# A nanobody against the helical face of a SleB domain

A charged aspartate sits among the largely nonpolar side chains of one helix in the target, a cell wall hydrolase SleB domain-containing protein from Lahexavirus. The binder, a 114-residue nanobody, lies across that helix. All structures and binding outcomes here come from computation, not measurement.

Target sequence: MDFASALLCLTLAIFKEAEGEGLENMRVVGDVIINRVQNDQFPKDVCSVVLQRKQFSWANGLRDRSIGSLVDVQANTLLKIGMDDIRLNAYRDSEAVARYVLSKDYKTKYKFLYFYSGKKRPHWAKNKQGLKKGRNTFVR

Starting nanobody: QVQLQESGGGLVQAGGSLRLSCAASGSTSNILGMGWYRQAPGKQREFVAISLDGVALYAGSVKGRFTISRDNAKNTVYLQMNSLEPEDTAVYYCNVLTFKKRYWGQGTQVTVSA

Backbone model:
């Protein structure tokens, strides 16, 4: 997977999961994806991790899991943002974080493999301690 | 409103090259991205390439053979198509993304003969 494709996939995942949560929360989401790429139980590239079935709700409806489908998601996302300066800045922050965690020799700060949103603990996290940051709870 | 004018299609033998152009006119100050899609007979329209925020992305089937470029002064996007194969035969559509909507050209036919 080339850098341009990885950057698109990671930017979308960070934005969709952490817009409005600040740069550190965006980094935690980015680190989860990088940790997954480095873990033998997950796909070996960023876009395959982001497109893994049932992992990201915004991606579950894609019928064609190609780079072209993700370009269309990006286009639709930017159209919905429109001229909203707060959301445009969140999108650019998401890209900046994506570039940072994709940089050469990057080592993840956070070692989580999973996260969920909201206050209700899902069944798979029942007996696990997590780190709550904003709307997300991150779990190993 | 954005108006799109495509050109450069035609008939070429396999292994040949073509260069497509798409010039945007009208309300062009808000263009975010310019790109190309294609549709072969009996198939769904598929992504070919896009130039957005200084980043070029390509469909896997054309990567290494096609090159997208922009002339921002002319609001024109180009698709250089090298090493053409019969499977590249399609109507090629210019696509322009603005903050308000996506615009589509009328399409230009590319036919690659064996």
């Amino acid at each position: 997977m080339d850098f341009a494709s990885a950057l698109l996939c990671l930017t979308l995942a960070i934005f969709k999961e952490a817009e409005g949560e600040g740069l550190e929360n965006m980094r935690v989401v980015g680190d989860v994806i990088i940790n997954r790429v480095q873990n033998d139980q997950f796909p070996k590239d960023v876009c395959s991790v982001v497109l893994q079935r049932k992992q990201f709700s915004w991606a579950n409806g894609l019928r064609d899991r190609s780079i072209g489908s993700l370009v269309d998601v990006q286009a639709n996302t930017l159209l919905k943002i429109g001229m909203d300066d707060i959301r445009l800045n969140a999108y650019r922050d998401s890209e900046a974080v994506a570039r940072y965690v994709l940089s050469k020799d990057y080592k993840t700060k956070y070692k989580f493999l999973y996260f969920y949103s909201g206050k209700k603990r899902p069944h798979w996290a029942k007996n696990k301690q997590g780190l709550k940051k904003g709307r997300n709870t991150f779990v190993r | 409103q954005v108006q799109l004018q495509e050109s450069g299609g035609g008939l070429v033998q396999a292994g040949g090259s073509l260069r497509l152009s798409c010039a945007a006119s009208g309300s062009t100050s808000n263009i975010l991205g310019m790109g190309w899609y294609r549709q072969a007979p009996g198939k769904q329209r598929e992504f070919v390439a896009i130039s957005l925020d200084g980043v070029a992305l390509y469909a896997g089937s054309v990567k290494g053979r096609f090159t997208i470029s922009r002339d921002n002064a002319k609001n024109t996007v180009y698709l250089q198509m090298n090493s053409l194969e019969p499977e590249d035969t399609a109507v090629y559509y210019c696509n322009v993304l603005t903050f308000k909507k996506r615009y589509w050209g009328q399409g230009t036919q590319v036919t690659v003969s064996a």

Numbering is sequential along each chain and follows no antibody scheme. The aspartate is target Asp72, which takes a hydrogen bond from binder Tyr37 and a salt bridge from binder Arg102. The nanobody's CDR2 loop covers target Ala4, Ser5, Leu8, Gln74 and Leu78, while CDR3 runs over Ala75 and Leu79 toward the loop holding Gly82 and Met83. Each round modifies the current lead, meaning the best design so far.

## CDR3 and its neighboring loops

Round 1 makes Val55→Asn + Phe99→Ser + Arg102→Phe in the binder. Val55, in CDR2, grazes target Ala4 and Arg99. In CDR3, Phe99 rests on target Gly82, Met83 and Leu88, and Arg102 pairs with Asp72 while lying over Ala75 and Leu79. Modeling suggests that the set greatly loosens binding. No reliable pose emerges. Giving up an aromatic contact and a salt bridge together is a plausible cause, though the replacements cannot be separated.

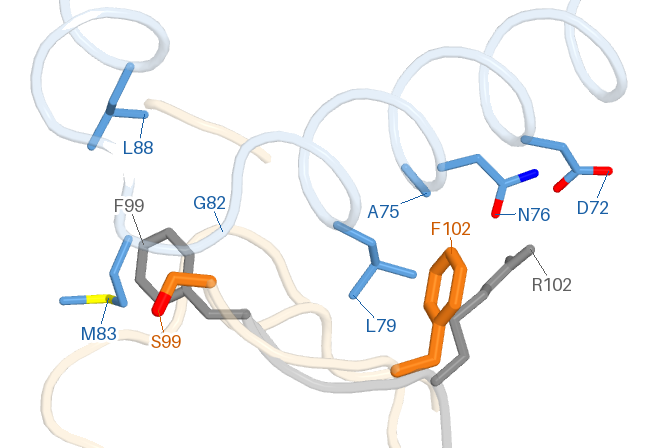
Arg102→Phe and Phe99→Ser near target Asp72, Leu79 and Met83, with old side chains gray, new ones orange and target residues blue. Only one of the repeated predictions is pictured each time, with dashes for its possible hydrogen bonds; a bond that most other predictions lack is treated as absent in the text.

Round 2 tries Lys100→Arg in CDR3, where the lysine only brushes target Leu79. Checked in silico, it looks like an upgrade and becomes the current lead. Arginine keeps the positive charge and the same faint contact, so the contacts do not explain the gain.

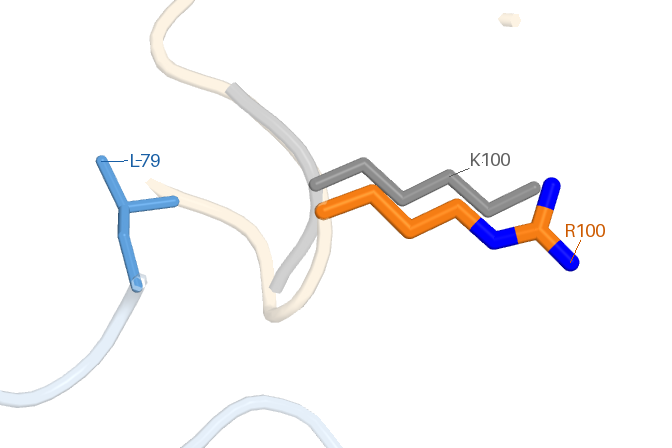
Lys100→Arg beside target Leu79.

Round 3 is Gly33→Ser, at a CDR1 position with no lasting target contact. In predicted binding it roughly matches the current lead, which stays. Serine also makes no steady contact, and binder Arg102 loses its packing on target Leu79 at no evident cost.

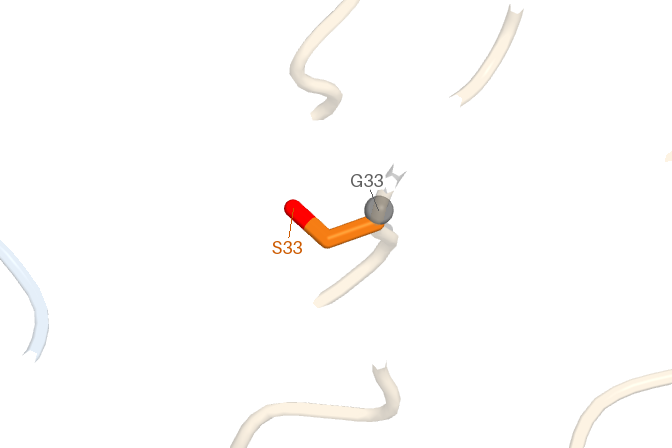
Gly33→Ser, with no target residue near enough to draw.

## CDR2 and CDR3 along the helices

Round 4 puts Leu52→Thr into CDR2, where the leucine lies against target Gln74 and Leu78. With this replacement, predicted binding weakens. Threonine holds neither contact, probably because it is too short and polar to cover that stretch of helix.

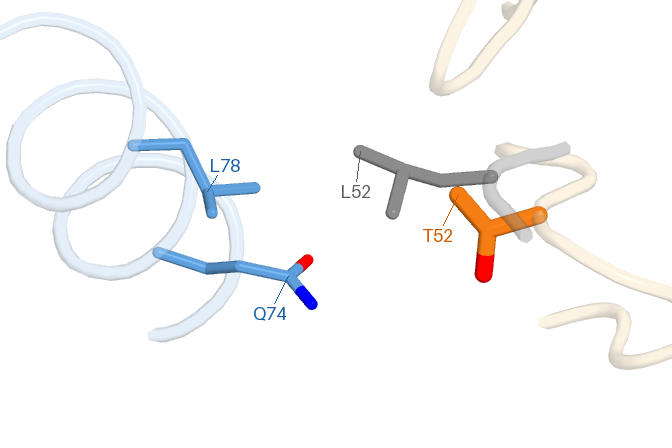
Leu52→Thr opposite target Gln74 and Leu78.

Round 5 combines Asp53→Tyr + Leu57→Val + Phe99→Tyr. In CDR2, Asp53 sits near the like charge of target Glu95, and Leu57 touches Ala4, Ser5 and Leu8. Phe99 covers target Gly82, Met83 and Leu88. The variant shows a large gain in computed affinity, and all three replacements enter the current lead. Tyr53 now packs against target Leu78 and Tyr91, Val57 against Ala4 and Ile67, and Tyr99 against Met83. Trading charge repulsion for aromatic packing is an attractive explanation, but no replacement is isolated.

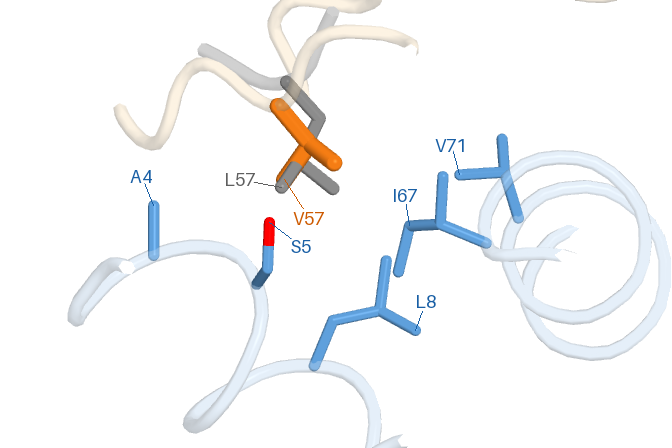
Leu57→Val among target Ala4, Ser5, Leu8, Ile67 and Val71.

Round 6 tests Val57→Trp, where the valine meets target Ala4 and Ile67. The modeled complex points to much looser binding. Tryptophan reaches target Ala4, Ser5, Leu8, Ile67 and Val71, and binder Leu52 picks up Ala75. However, binder Ile50 loses Val71, Leu52 loses Leu78, and Val55 loses Ala4. The bulky ring seems to make its contacts by displacing the rest of CDR2.

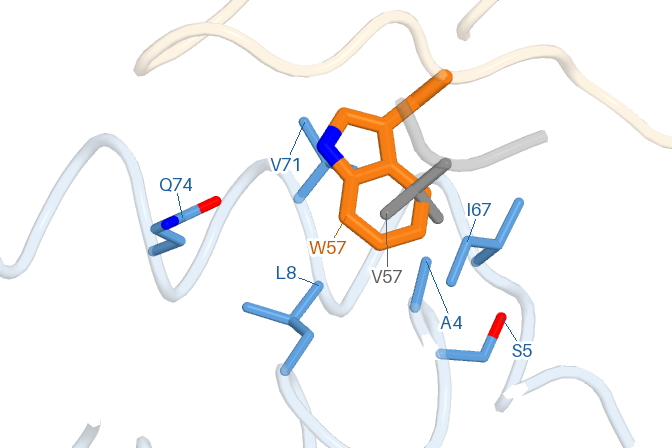
Val57→Trp near target Ala4, Leu8, Ile67 and Val71.

Round 7 makes Thr98→Val in CDR3, at a residue that just skims target Leu79. The computational check shows a severe downgrade. Valine skims Leu79 too, but binder Leu97 loses target Leu78, Arg102 loses Ala75, and Val57 shifts from Ala4 toward Leu8 and Val71. The two side chains are similar in shape, so the threonine hydroxyl may help hold the loop in position.

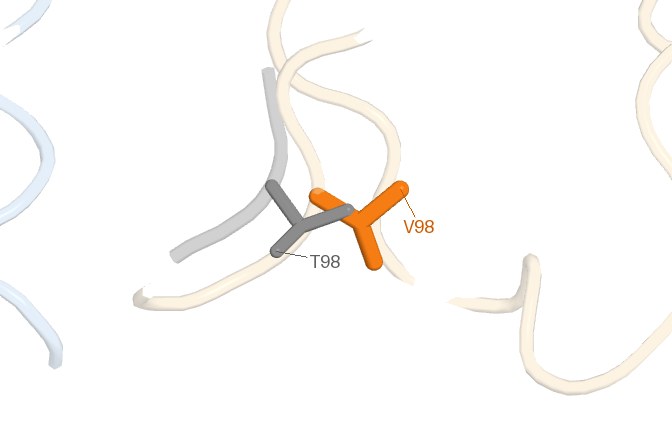
Thr98→Val, with no target residue close enough to show.

Round 8 tries Leu52→Ile at the contact with target Gln74 and Leu78. It is predicted to stand about level with the current lead and is not kept. Isoleucine retains only Gln74. Unlike threonine, it preserves leucine's size and nonpolar character, which may be enough.

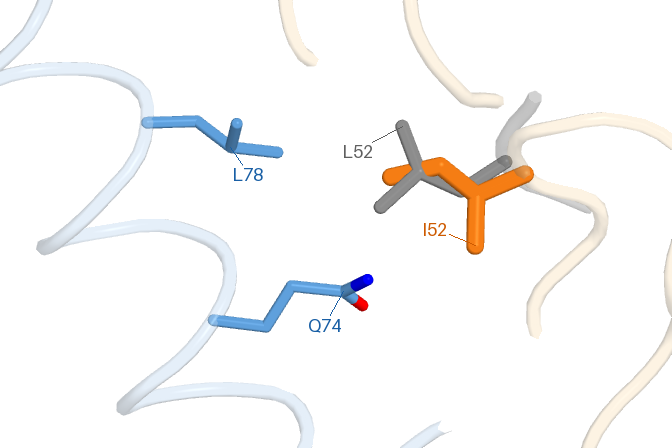
Leu52→Ile beside target Gln74 and Leu78.

## CDR2 and the loop around target Met83

Round 9 joins Leu52→Val + Tyr99→Leu + Lys101→Gly. Leu52 lies on target Gln74 and Leu78, Tyr99 lies on Met83, and Lys101 in CDR3 brushes Leu79. With these three, modeled binding declines. Val52 keeps only Gln74, Leu99 merely grazes Leu79, Gly82 and Met83, and Gly101 stays marginal. Binder Arg102 also loses Leu79. Thinner packing in both loops may be responsible.

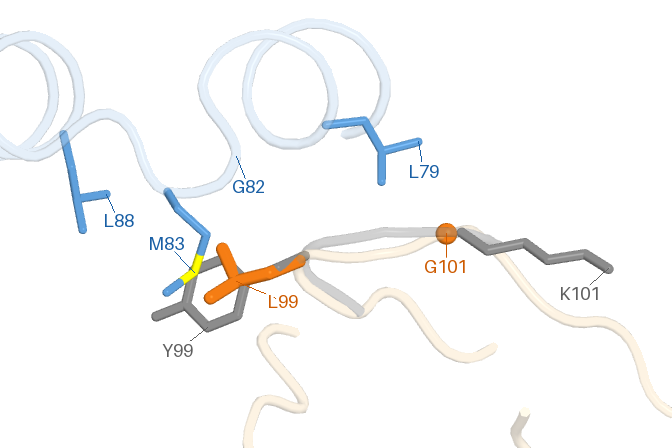
Tyr99→Leu and Lys101→Gly near target Leu79, Gly82, Met83 and Leu88.

Round 10 is Ala56→Trp in CDR2, where the alanine hardly reaches target Ala4. This variant registers a loss in predicted affinity. Tryptophan adds bulk without improving that contact, and the contacts offer no clear reason for the loss.

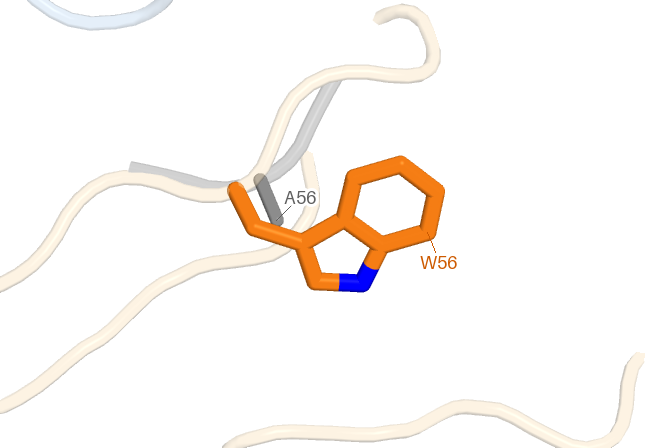
Ala56→Trp, with no target residue within drawing range.

Round 11 makes Leu52→Val + Val57→Thr + Tyr58→Glu, all in CDR2. Leu52 contacts target Gln74 and Leu78, Val57 contacts Ala4 and Ile67, and Tyr58 lightly touches Ile67. Modeling indicates far looser binding. The variant has no dependable pose. A smaller, more polar set of side chains probably suits this nonpolar surface poorly, although no single replacement can be blamed.

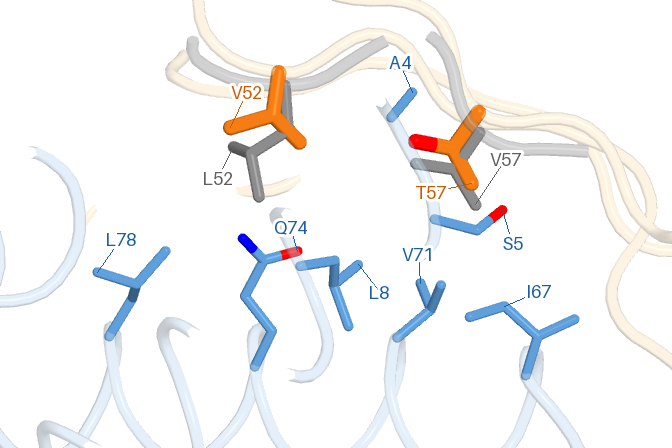
Val57→Thr and Leu52→Val, laid onto the earlier design's pose near target Ala4, Ile67, Gln74 and Leu78.

Round 12 takes Tyr99→Leu alone, replacing the ring that rests on target Met83. In silico, it looks like a downgrade. Leucine again makes only glancing contact with Leu79, Gly82 and Met83, suggesting that it lacks the reach to settle on this loop. It may therefore account for some or all of the loss in round 9.

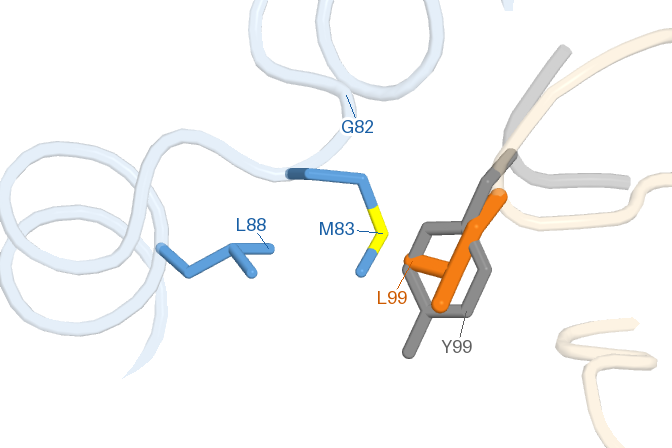
Tyr99→Leu facing target Gly82, Met83 and Leu88.

Round 13 tries Tyr99→Arg at the same contact with target Met83. It is predicted to outperform the current lead and takes its place. Arginine packs on Gly82 and Met83, hydrogen-bonds to the Gly82 backbone and forms a salt bridge with Asp85. Binder Tyr53 also gains target Arg92, and binder Arg100 gains Met83. The long side chain appears to serve both the nonpolar and the acidic parts of this loop, which leucine cannot do.

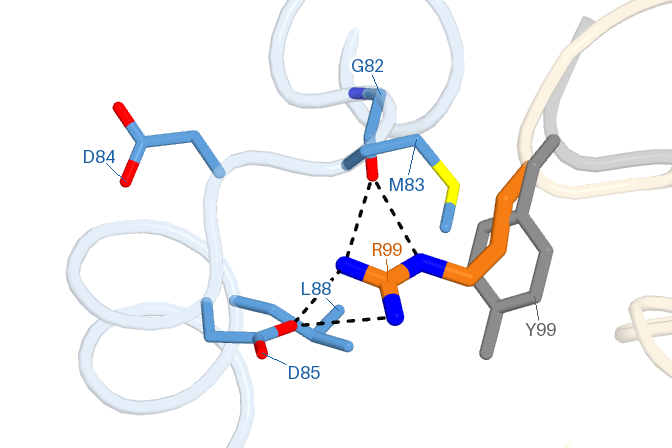
Tyr99→Arg beside target Gly82, Met83, Asp84, Asp85 and Leu88.

## The patch around target Leu79 and the interface rim

Round 14 combines Ala56→Leu + Leu97→Met + Arg100→Tyr. Ala56 grazes target Ala4, Leu97 in CDR3 covers Ala75, Leu78 and Leu79, and Arg100 rests on Met83. With this set, predicted binding weakens sharply. Each new residue keeps its predecessor's partners, and binder Val57 gains target Val71. But binder Leu32 loses Leu78, Tyr53 loses Arg92, and Arg99 no longer packs on Gly82, which hints at a poorer fit across the loops.

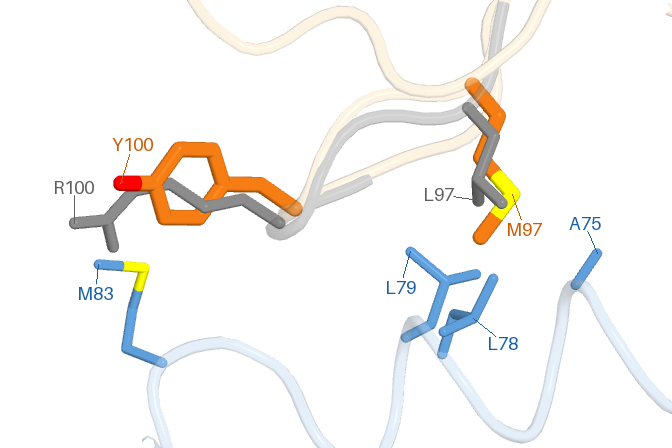
Leu97→Met and Arg100→Tyr over target Ala75, Leu78, Leu79 and Met83.

Round 15 is Lys101→Leu, where the lysine has only a faint contact with target Leu79. Computed affinity is essentially unchanged, and the current lead stays. Leucine is equally peripheral, and binder Arg102 slips off Leu79. The charge at position 101 seems dispensable.

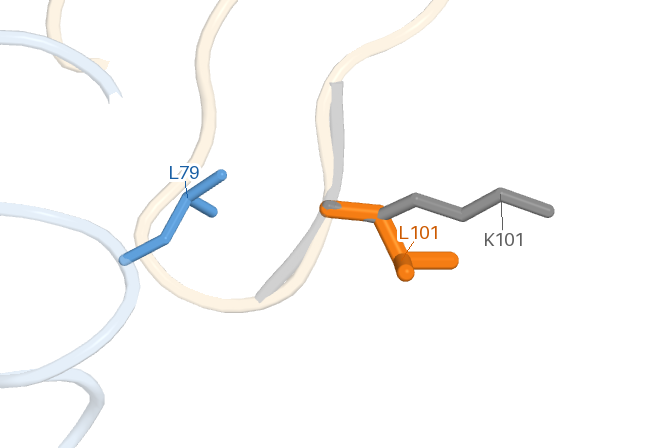
Lys101→Leu near target Leu79.

Round 16 makes Leu32→Ile + Arg100→Tyr + Arg102→Lys. Leu32 in CDR1 touches target Leu78, Arg100 touches Met83, and Arg102 bridges to Asp72 across Ala75 and Leu79. The model suggests that this combination loosens binding. Ile32 and Tyr100 keep the old contacts. Lys102 stays on Leu79 and hydrogen-bonds to Asn76, but gives up Asp72 and Ala75. Binder Tyr53 loses target Tyr91 and Arg92, and Leu97 loses Leu78. The missing salt bridge is a likely contributor, though it is not tested alone.

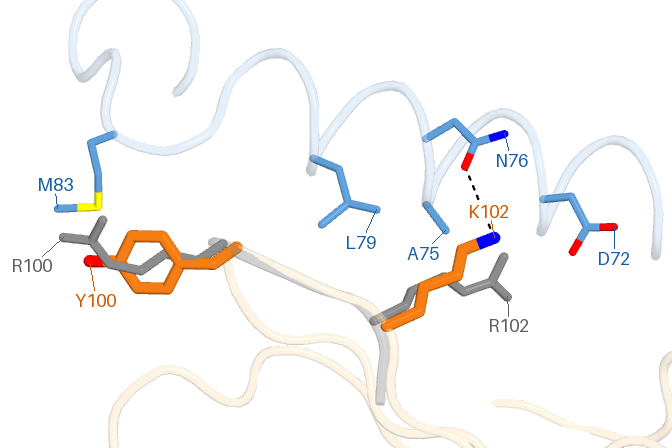
Arg102→Lys and Arg100→Tyr near target Asp72, Asn76, Leu79 and Met83.

Round 17 isolates Leu97→Met, over target Ala75, Leu78 and Leu79. The simulated complex marks it as a downgrade. Methionine touches the same residues, yet binder Tyr53 again loses target Arg92 and Arg99 loses its packing on Gly82. Branched leucine may seat the nanobody more precisely than flexible methionine. The drop is smaller than in round 14, so the other replacements there probably added to it.

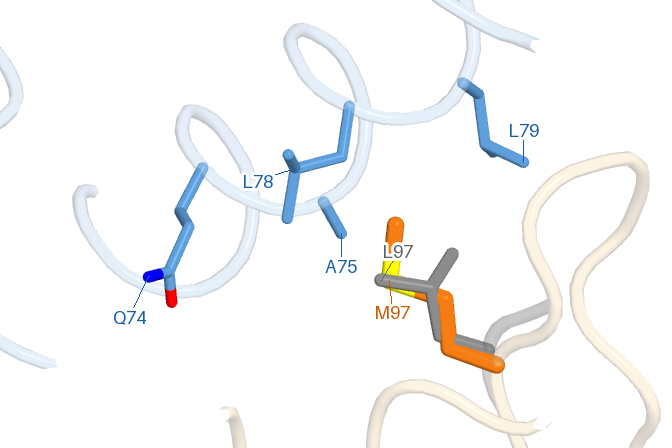
Leu97→Met against target Gln74, Ala75, Leu78 and Leu79.

Round 18 tries Ala56→Gln, at the glancing contact with target Ala4. Its predicted standing is about equal to the current lead, and it is not adopted. Glutamine barely reaches Ala4 either, so this position appears to offer little to engage.

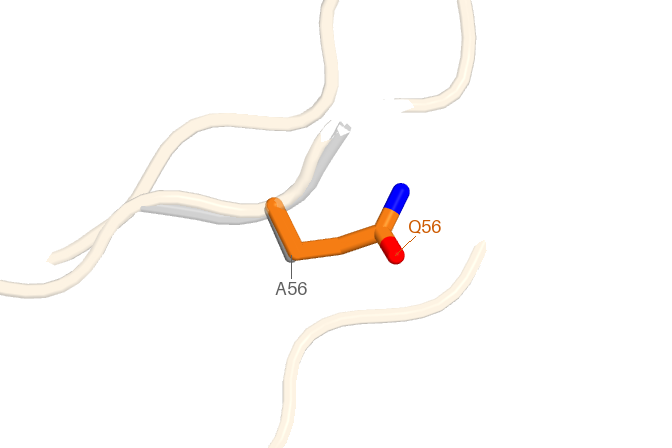
Ala56→Gln, with no target residue close enough to appear.

## What this surface asks of a binder

The best design is the lead from round 13, carrying Asp53→Tyr + Leu57→Val + Phe99→Arg + Lys100→Arg. Its interface is modeled with confidence, and its predicted binding is far better than that of the starting nanobody.

Final nanobody: QVQLQESGGGLVQAGGSLRLSCAASGSTSNILGMGWYRQAPGKQREFVAISLYGVAVYAGSVKGRFTISRDNAKNTVYLQMNSLEPEDTAVYYCNVLTRRKRYWGQGTQVTVSA

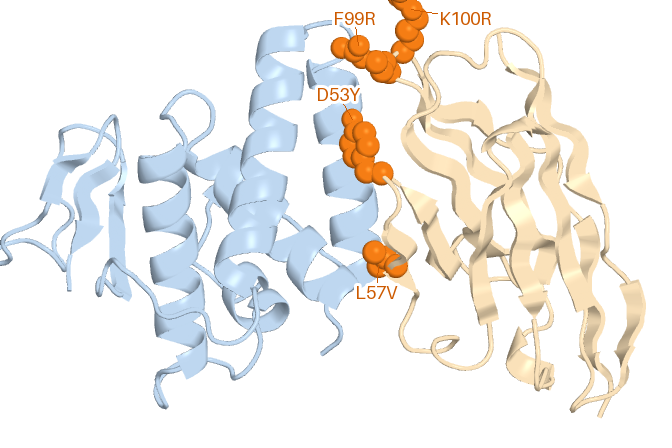
The whole final complex, with the target pale blue, the binder pale orange and side chains that differ from the start as orange spheres.

The predictions favor a fitted nonpolar center. Binder Leu32, Leu52, Tyr53 and Leu97 gather around target Leu78, while Phe47 and Ile50 cover Val71. Position 97 prefers leucine to methionine, and position 52 accepts leucine or isoleucine. Tyrosine at 53 and compact valine at 57 are favored as part of a jointly tested set.

Around that center, the models favor positive side chains that reach the target's aspartates: binder Arg99 to Asp85, Arg102 to Asp72 alongside Tyr37, and Lys63 to Asp2. Arginine is also preferred to lysine at 100, and Thr98 is worth keeping despite its minimal contact. Binder positions 33, 56 and 101 tolerate serine, glutamine and leucine respectively, without benefit.

The predictions argue against tryptophan at 56 or 57, threonine at 52, valine at 98 and leucine at 99. They also caution against combinations that make CDR2 more polar or give up the salt bridge to target Asp72. Above all, they disfavor a side chain that gains contacts by unseating its neighbors.